# Antibody Fv variants against a Ner DNA-binding domain

The target was a Ner winged helix-turn-helix DNA-binding domain-containing protein from Gammaproteobacteria.

Target sequence: MMQQDWQSADIIAALKKRGTLLTAVSRNAGLASSTLTNALNRRWPKGERLIAEALGIAPEQIWPSRYR

Starting Fv, numbered sequentially along each of its heavy (HC) and light (LC) chains: VH: QVQLVQSGAEVKKPGASVKVSCKASGYTSEYGFVHWVRQAPGQGLEWMGTIFLNSGTANYAQKFQGRVSMTRDTSTSTVYMELSSLRYEDTAVYYCARGSNSVIPPPGGPSIDLLVYWGQGTLVTVSS VL: QSVLTQPASVSGSPGQSITISCTGTSSDVGNLDYVSWYQQHPGKAPKLMIYEVSKRPSGVSSRFSGSKSGNTASLTISGLQAEDEADYYCFSVARNFIYVFGGGTKLTVL

Predicted complex (target, then binder):
């Protein structure tokens, strides 16, 4: 059975558990604060890897549908 | 199930460096975290830093900034912690620890920052 | 300076309930909503007992519970047993991937 993609709210909550925010992850990567939000809305492998690293899990575990 | 096996005890002189290894078996992922925690004799636990396995970058406690280096070798599933300019107060047991390798999608899933799996500890003694 | 503060020691008799506190400052604790608690017996690596304030991992006795009020987290052990005698540490994120342990509390059973 296929795993579902994480909801954006769940990604944000998981980042908060690490004491961080999506905007902070974006800035630490040298991007504008809001840029990493684009990875929540559409396939963007670089942005997906940045979020995945901050969460400590593979991008295909967060967005199974994007890595089929 | 993950096991973390650390390198053996070390005796060092003040001013030297020590490099402790931590090898994982079982689950491995290029996207995990490994924490280093030390404990001086009769003292509490002290977080030293965390290495991000994907990028190889690390965050260090301010106390150790400039003296600690954490690295990893993905081909051997091993992380390293090197502490330089050793002092007598660096005598401690050094632990590596990882979160769960089972990441369950929220809501209510486990935190992946948990210190679930611990190595056996490595005693580093600094004496002249 | 900026640490999670725990009492140095607490004691109780078998069968009693005890509570261990963990208090931070607003500037240095980060977010106690994700505090975890570790048990350590002498000569052993720590064991995770409670995470995210009140959640219990599989295999941890229901005698262990956690709560939070304001800037203080609490670990409560009910039905105290001799095997509960150990050191207990709270642990939390301070900020952006920077973490901190409390100073530790030695629990003595009788």
């Amino acid at each position: 059975m296929m795993q579902q993609d994480w909801q954006s709210a769940d990604i944000i909550a998981a980042l908060k558990k690490r004491g961080t925010l999506l905007t902070a992850v974006s800035r630490n990567a040298g991007l504008a604060s809001s840029t990493l939000t684009n990875a929540l809305n559409r396939r963007w492998p670089k942005g997906e890897r940045l979020i995945a690293e901050a969460l400590g899990i593979a991008p295909e575990q967060i967005w199974p549908s994007r890595y089929r | 199930q993950v096991q973390l096996v650390q390198s053996g005890a070390e005796v060092k002189k003040p001013g030297a460096s020590v490099k402790v290894s931590c090898k994982a078996s079982g689950y491995t992922s290029e996207y995990g975290f490994v924490h280093w925690v030390r404990q001086a004799p009769g003292q509490g636990l002290e977080w030293m830093g965390t290495i991000f396995l994907n990028s190889g970058t690390a965050n260090y406690a301010q106390k150790f900034q400039g003296r600690v280096s954490m690295t990893r070798d993905t081909s051997t599933s091993t992380v390293y912690m090197e502490l330089s300019s050793l002092r007598y107060e660096d005598t401690a047991v050094y632990y590596c620890a990882r979160g769960s390798n089972s990441v369950i999608p929220p809501p209510g899933g486990p935190s992946i920052d948990l210190l679930v799996y611990w190595g056996q500890g490595t005693l580093v003694t600094v004496s002249s | 300076q900026s640490v999670l503060t725990q009492p140095a020691s607490v004691s109780g008799s078998p069968g009693q309930s005890i509570t261990i506190s963990c208090t931070g400052t607003s500037s240095d604790v980060g977010n106690l909503d994700y505090v975890s608690w570790y048990q350590q017996h002498p000569g052993k690596a720590p064991k995770l007992m409670i995470y995210e304030v009140s959640k219990r991992p599989s295999g941890v006795s229901s005698r262990f519970s956690g709560s939070k009020s304001g800037n203080t987290a609490s670990l409560t052990i009910s039905g105290l047993q001799a095997e509960d005698e150990a050191d207990y540490y709270c642990f939390s994120v301070a900020r952006n991937f920077i973490y901190v342990f409390g100073g530790g509390t030695k629990l003595t059973v009788l």

All structures and effects on binding were predicted computationally, not measured.

## HC F52M

HC F52, in CDR-H2, lay against target E53. Methionine was predicted to be tolerated, with no gain, and was not retained. It made the same contact, suggesting that an aromatic ring was dispensable here.

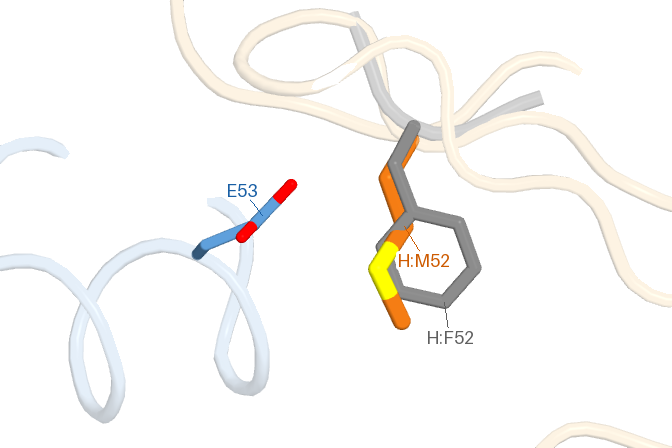
HC F52M beside target E53, with the old side chain gray, the new one orange and target residues blue. Only one of the repeated predictions is pictured each time, with dashes for its possible hydrogen bonds; some don't hold up in repeat predictions, and the text doesn't count them.

## HC S102F/D113P

In CDR-H3, HC S102 had no stable target contact, while HC D113 rested on target R18. Predicted binding was essentially unchanged, so the starting design stood. The phenylalanine only grazed target Q61 and the proline made no lasting contact, although HC I112 reached target W6.

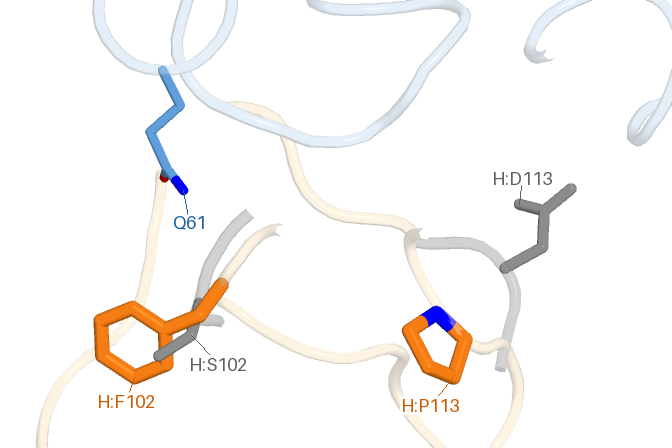
HC S102F/D113P and target Q61, with the old binder overlaid on the new pose.

## LC Y34W/Y99E

LC Y34, in CDR-L1, contacted target K16 and K17, and LC Y99, in CDR-L3, brushed R18. This variant was expected to be a much weaker binder and was dropped. The glutamate formed a salt bridge with R18, but the tryptophan touched only K17, and LC E52 lost its packing against that lysine. The new charge pair apparently could not offset a poorer fit.

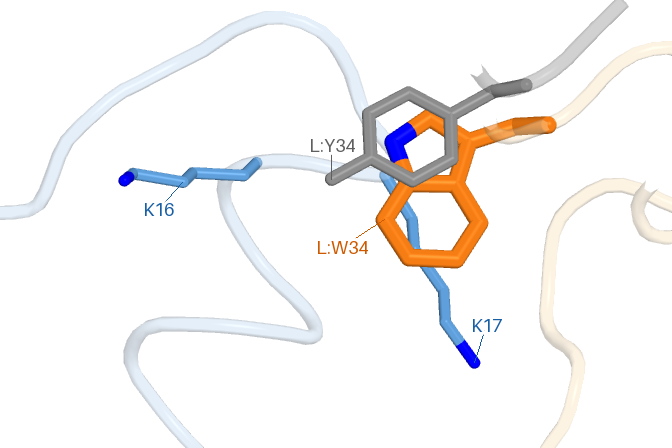
LC Y34W beside target K16 and K17.

## HC S55T/V103M

HC S55, in CDR-H2, hydrogen-bonded to target E53 through both side chain and backbone, while HC V103, in CDR-H3, lay against W6 and I57. The pair was predicted to be damaging and was discarded. Threonine packed against E53 but kept only the side-chain bond, methionine found no stable partner, and HC F33 left R18. Either mutation could have been responsible.

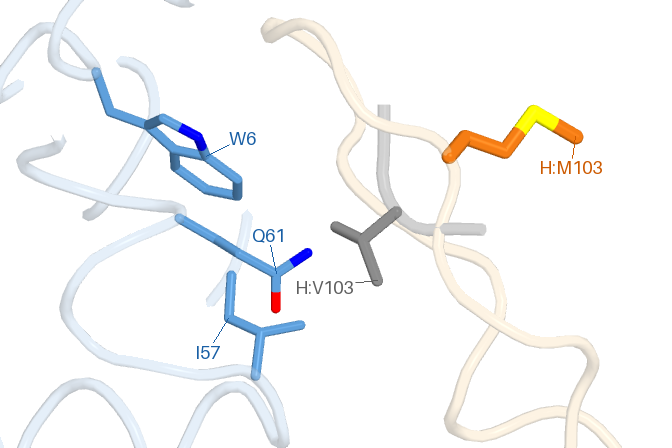
HC V103M with target W6, I57 and Q61.

## LC N96L

LC N96, in CDR-L3, shared a backbone hydrogen bond with G19 in a target loop. Leucine was predicted to be severely damaging and was rejected. No reliable pose emerged, so its contacts could not be read. Asparagine adopts backbone conformations that leucine disfavors, and may have helped to shape CDR-L3.

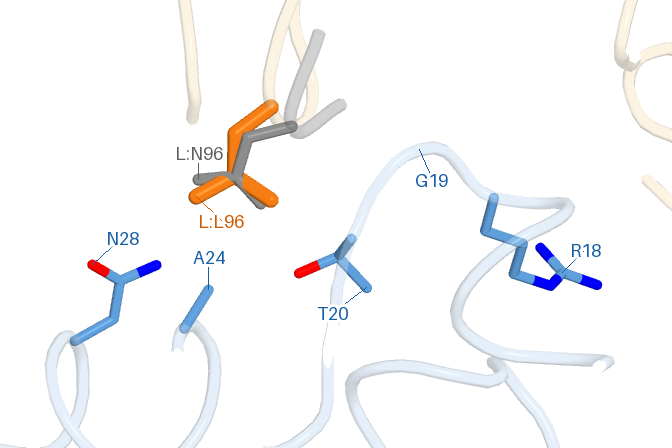
LC N96L with target R18, G19, T20, A24 and N28.

## HC F52H/D113Y

HC F52 and HC D113 contacted target E53 and R18, respectively. Weaker binding was expected of this variant, which was set aside. Histidine still touched E53 and tyrosine spanned K17 and R18, but the backbone bond from HC S55 to E53 disappeared, perhaps outweighing the added packing.

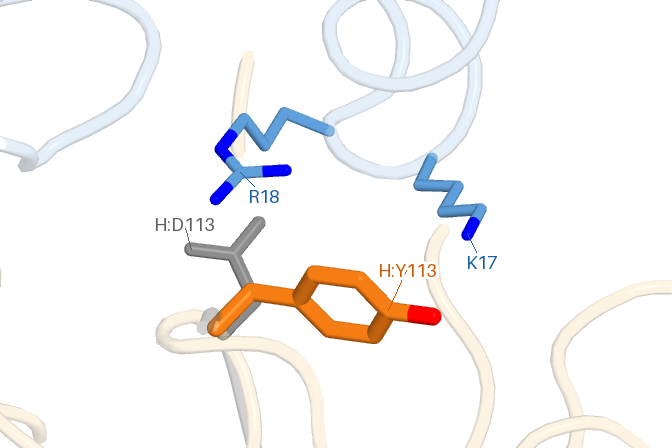
HC D113Y beside target K17 and R18.

## HC F52M, LC R95S

HC F52 rested on target E53, and LC R95, in CDR-L3, skimmed G19. The combination was predicted to be advantageous and became the best design so far. Both new residues kept those contacts, leaving the gain structurally unexplained. Since HC F52M alone had been neutral, LC R95S probably contributed, possibly by removing a positive charge near target K16, K17 and R18.

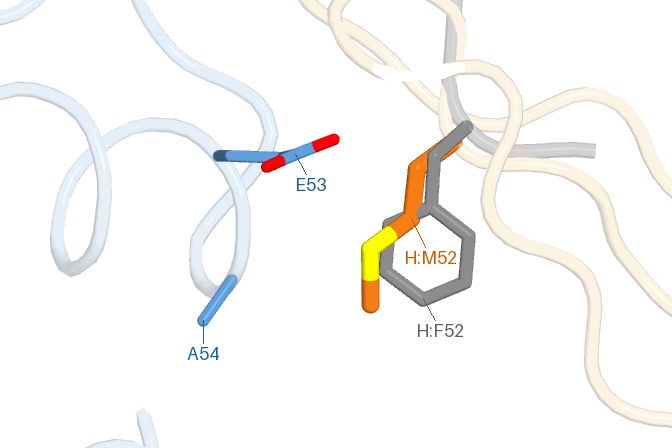
HC F52M with target E53 and A54.

## HC G99E

HC G99, at the base of CDR-H3, had no persistent contact with the target. The glutamate variant was expected to be a stronger binder and was carried forward. HC E99 formed a salt bridge with target R18, the likely source of the gain. LC Y99 also hydrogen-bonded to that arginine and HC S55 packed against E53, although LC N96 lost a hydrogen bond to T20.

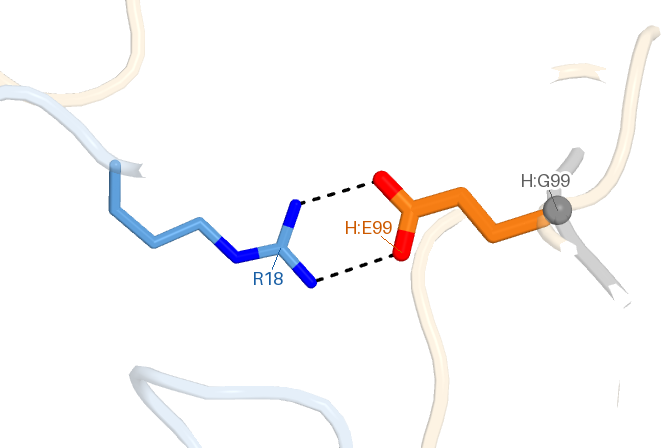
HC G99E beside target R18.

## LC N96D/F97P

In CDR-L3, LC N96 and LC F97 made backbone hydrogen bonds to target G19 and R18, respectively, and LC F97 also lay against R18, T20 and A54. Replacing both was predicted to be highly damaging, and the variant was abandoned. Aspartate made no stable contact, proline only brushed R18 and G19, and LC V93 and LC Y99 lost their hold on R18. Proline lacks both an amide hydrogen and an aromatic ring, which may explain part of the loss, though the aspartate could also have mattered.

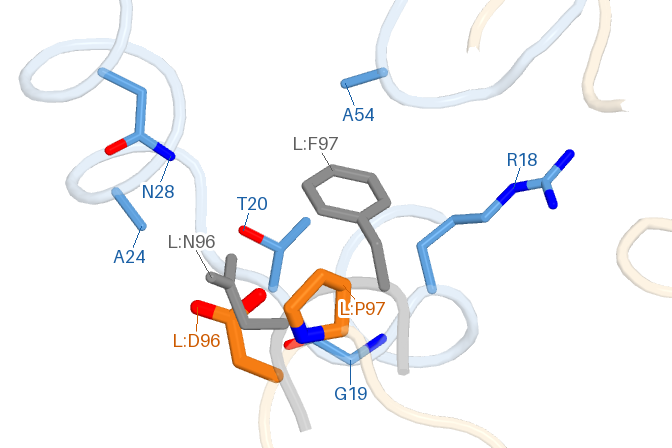
LC N96D/F97P with target R18, G19, T20, A24, N28 and A54.

## HC S102F/D113S

In the best design so far, HC S102 still lacked a stable partner, and HC D113 formed a salt bridge with target R18. This pair was predicted to be advantageous and was adopted. The phenylalanine settled against W6, A14, K17, L55 and I57, and its backbone hydrogen-bonded to Q61. HC I104 reached W6 and D10, and HC P110 reached D10, while the serine made no lasting contact and HC I112 left K17 and R18.

Covering this largely hydrophobic patch plausibly outweighed the lost salt bridge, especially with HC E99 available to R18. However, HC S102F had given no gain alongside HC D113P in the starting design, so any benefit seemed to depend on context.

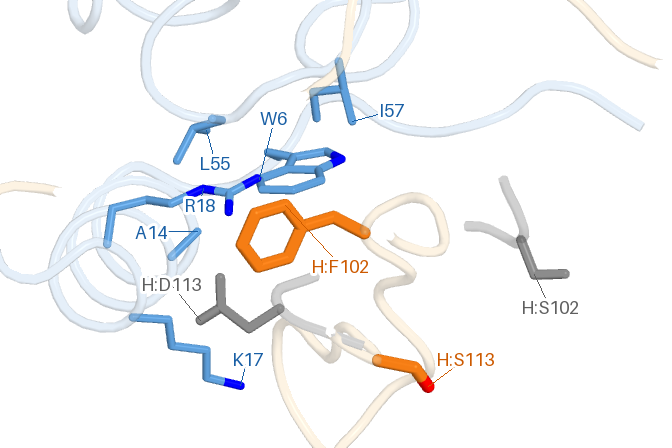
HC S102F/D113S with target W6, A14, K17, R18, L55 and I57, the old binder overlaid on the new pose.

## HC S111W

HC S111, in CDR-H3, made only glancing contact with target K17. Tryptophan was predicted to be tolerated without improving binding, and was not kept. It found no stable partner. New contacts from HC V103 to I57 and from HC P106 to W6 and D10 may have balanced the loss of those from HC M52 and HC S55 to E53.

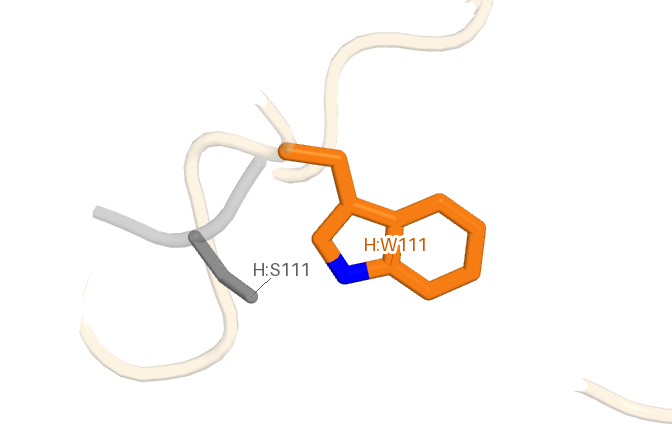
HC S111W, with the old binder overlaid on the new pose and no target residue close enough to draw.

## HC N54S, LC Y99K

HC N54, in CDR-H2, lightly touched target E53, and LC Y99 hydrogen-bonded to R18. The variant was expected to be a weaker binder and went no further. Serine packed against E53, but HC M52 lost that contact and HC S55 lost its hydrogen bonds there. Lysine barely reached R18 and brought like charges together, a plausible but unisolated cause.

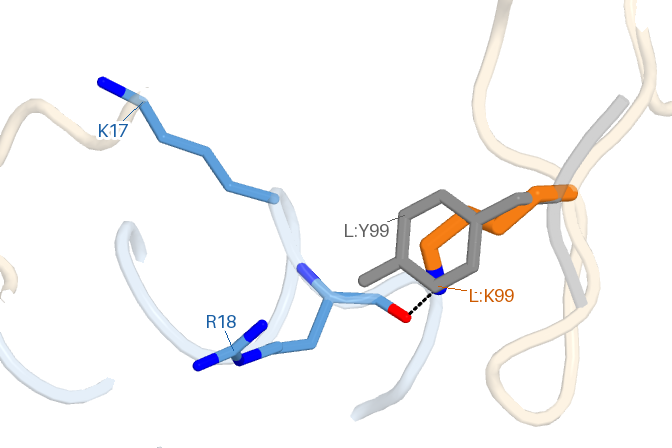
LC Y99K near target K17 and R18.

## HC F33H/E99G

HC F33, in CDR-H1, lay against target R18, A54 and G56, while HC E99 paired with R18. These mutations were predicted to be strongly damaging and were discarded. The pose shifted: histidine hydrogen-bonded to the E53 backbone, glycine made no stable contact, and HC F102 left W6, A14 and K17. Undoing the favorable HC G99E probably contributed, while the histidine's share was unresolved.

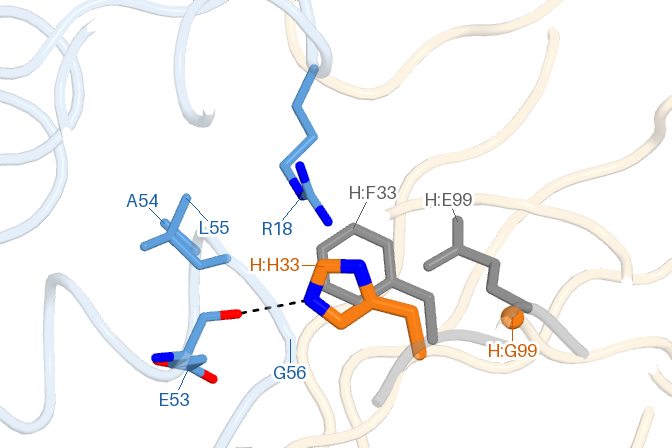
HC F33H/E99G with target R18, E53, A54, L55 and G56.

## HC Y31S

HC Y31, in CDR-H1, covered target A52, E53, I57, A58 and P59. With serine, the Fv was expected to be a far weaker binder, so tyrosine stayed. The small side chain only skimmed G56, I57 and A58. HC S55 also lost its backbone bond to E53 and HC F102 left K17 and I57, suggesting that the ring helped to seat the other loops.

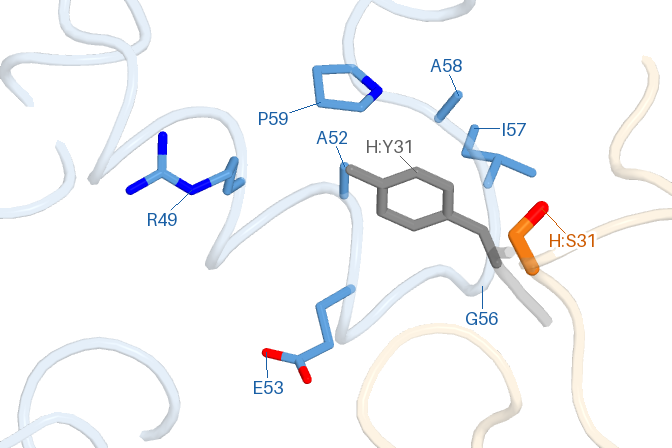
HC Y31S with target R49, A52, E53, G56, I57, A58 and P59.

## HC N54G

HC N54 had only marginal contact with target E53. Glycine was predicted to be damaging and was not adopted. The local contact was unchanged, but HC F102 lost A14, K17 and L55. The effect therefore seemed indirect, perhaps arising from an altered CDR-H2 shape.

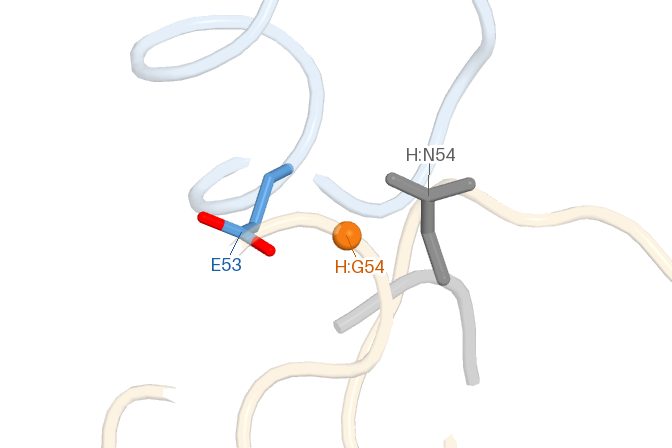
HC N54G beside target E53.

## HC Y31E/N54V

HC Y31 spanned target A52, E53 and I57 through P59, while HC N54 brushed E53. Much weaker binding was expected, and the variant was rejected. Glutamate touched I57 and A58 and hydrogen-bonded to Q61 and the A58 backbone, whereas valine had no stable contact. HC F33 left A54, HC F102 left K17, and HC S55 lost its backbone bond to E53. Polar bonds apparently could not replace the ring, although the valine may have added to the loss.

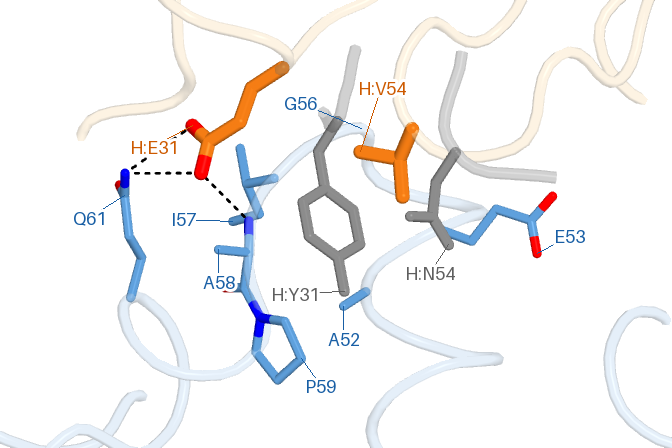
HC Y31E/N54V with target A52, E53, G56, I57, A58, P59 and Q61.

## Final design and target preferences

The best design overall carried HC F52M/G99E/S102F/D113S and LC R95S. Its interface was modelled with confidence, and it was expected to be a far stronger binder than the starting Fv.

Final sequences: VH: QVQLVQSGAEVKKPGASVKVSCKASGYTSEYGFVHWVRQAPGQGLEWMGTIMLNSGTANYAQKFQGRVSMTRDTSTSTVYMELSSLRYEDTAVYYCARESNFVIPPPGGPSISLLVYWGQGTLVTVSS VL: QSVLTQPASVSGSPGQSITISCTGTSSDVGNLDYVSWYQQHPGKAPKLMIYEVSKRPSGVSSRFSGSKSGNTASLTISGLQAEDEADYYCFSVASNFIYVFGGGTKLTVL

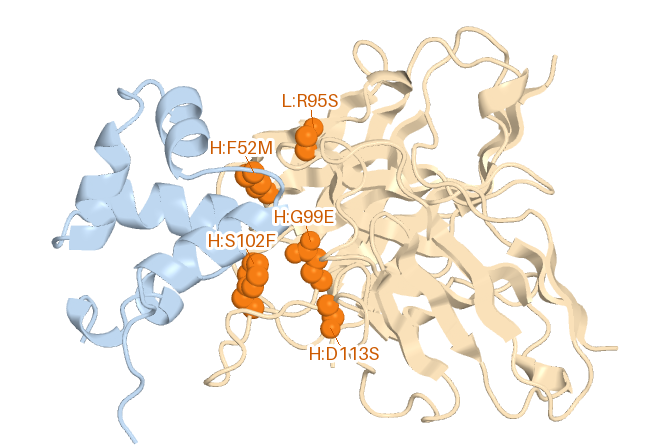
The final complex, with the target pale blue, the binder pale orange and mutated side chains as orange spheres.

The predictions favored surrounding target R18 with an acid at HC 99, a hydrogen-bonding tyrosine at LC 99, and phenylalanines at HC 33 and LC 97. They also favored broad aromatic surfaces: HC Y31 over target A52 and I57 through P59, and, in a suitable CDR-H3, HC F102 against W6, A14, L55 and I57. LC Y34 and the acidic LC E52 accommodated target K17, while HC S55 hydrogen-bonded to E53, where HC 52 accepted either phenylalanine or methionine.

The predictions argued against shrinking HC Y31, disturbing the backbone bonds of LC N96 and LC F97 to target G19 and R18, or replacing HC N54 despite its slight contact. Less certainly, they disfavored positive charge near target K17 and R18. A new salt bridge or hydrogen bond did not improve predicted binding in variants that also gave up established aromatic packing.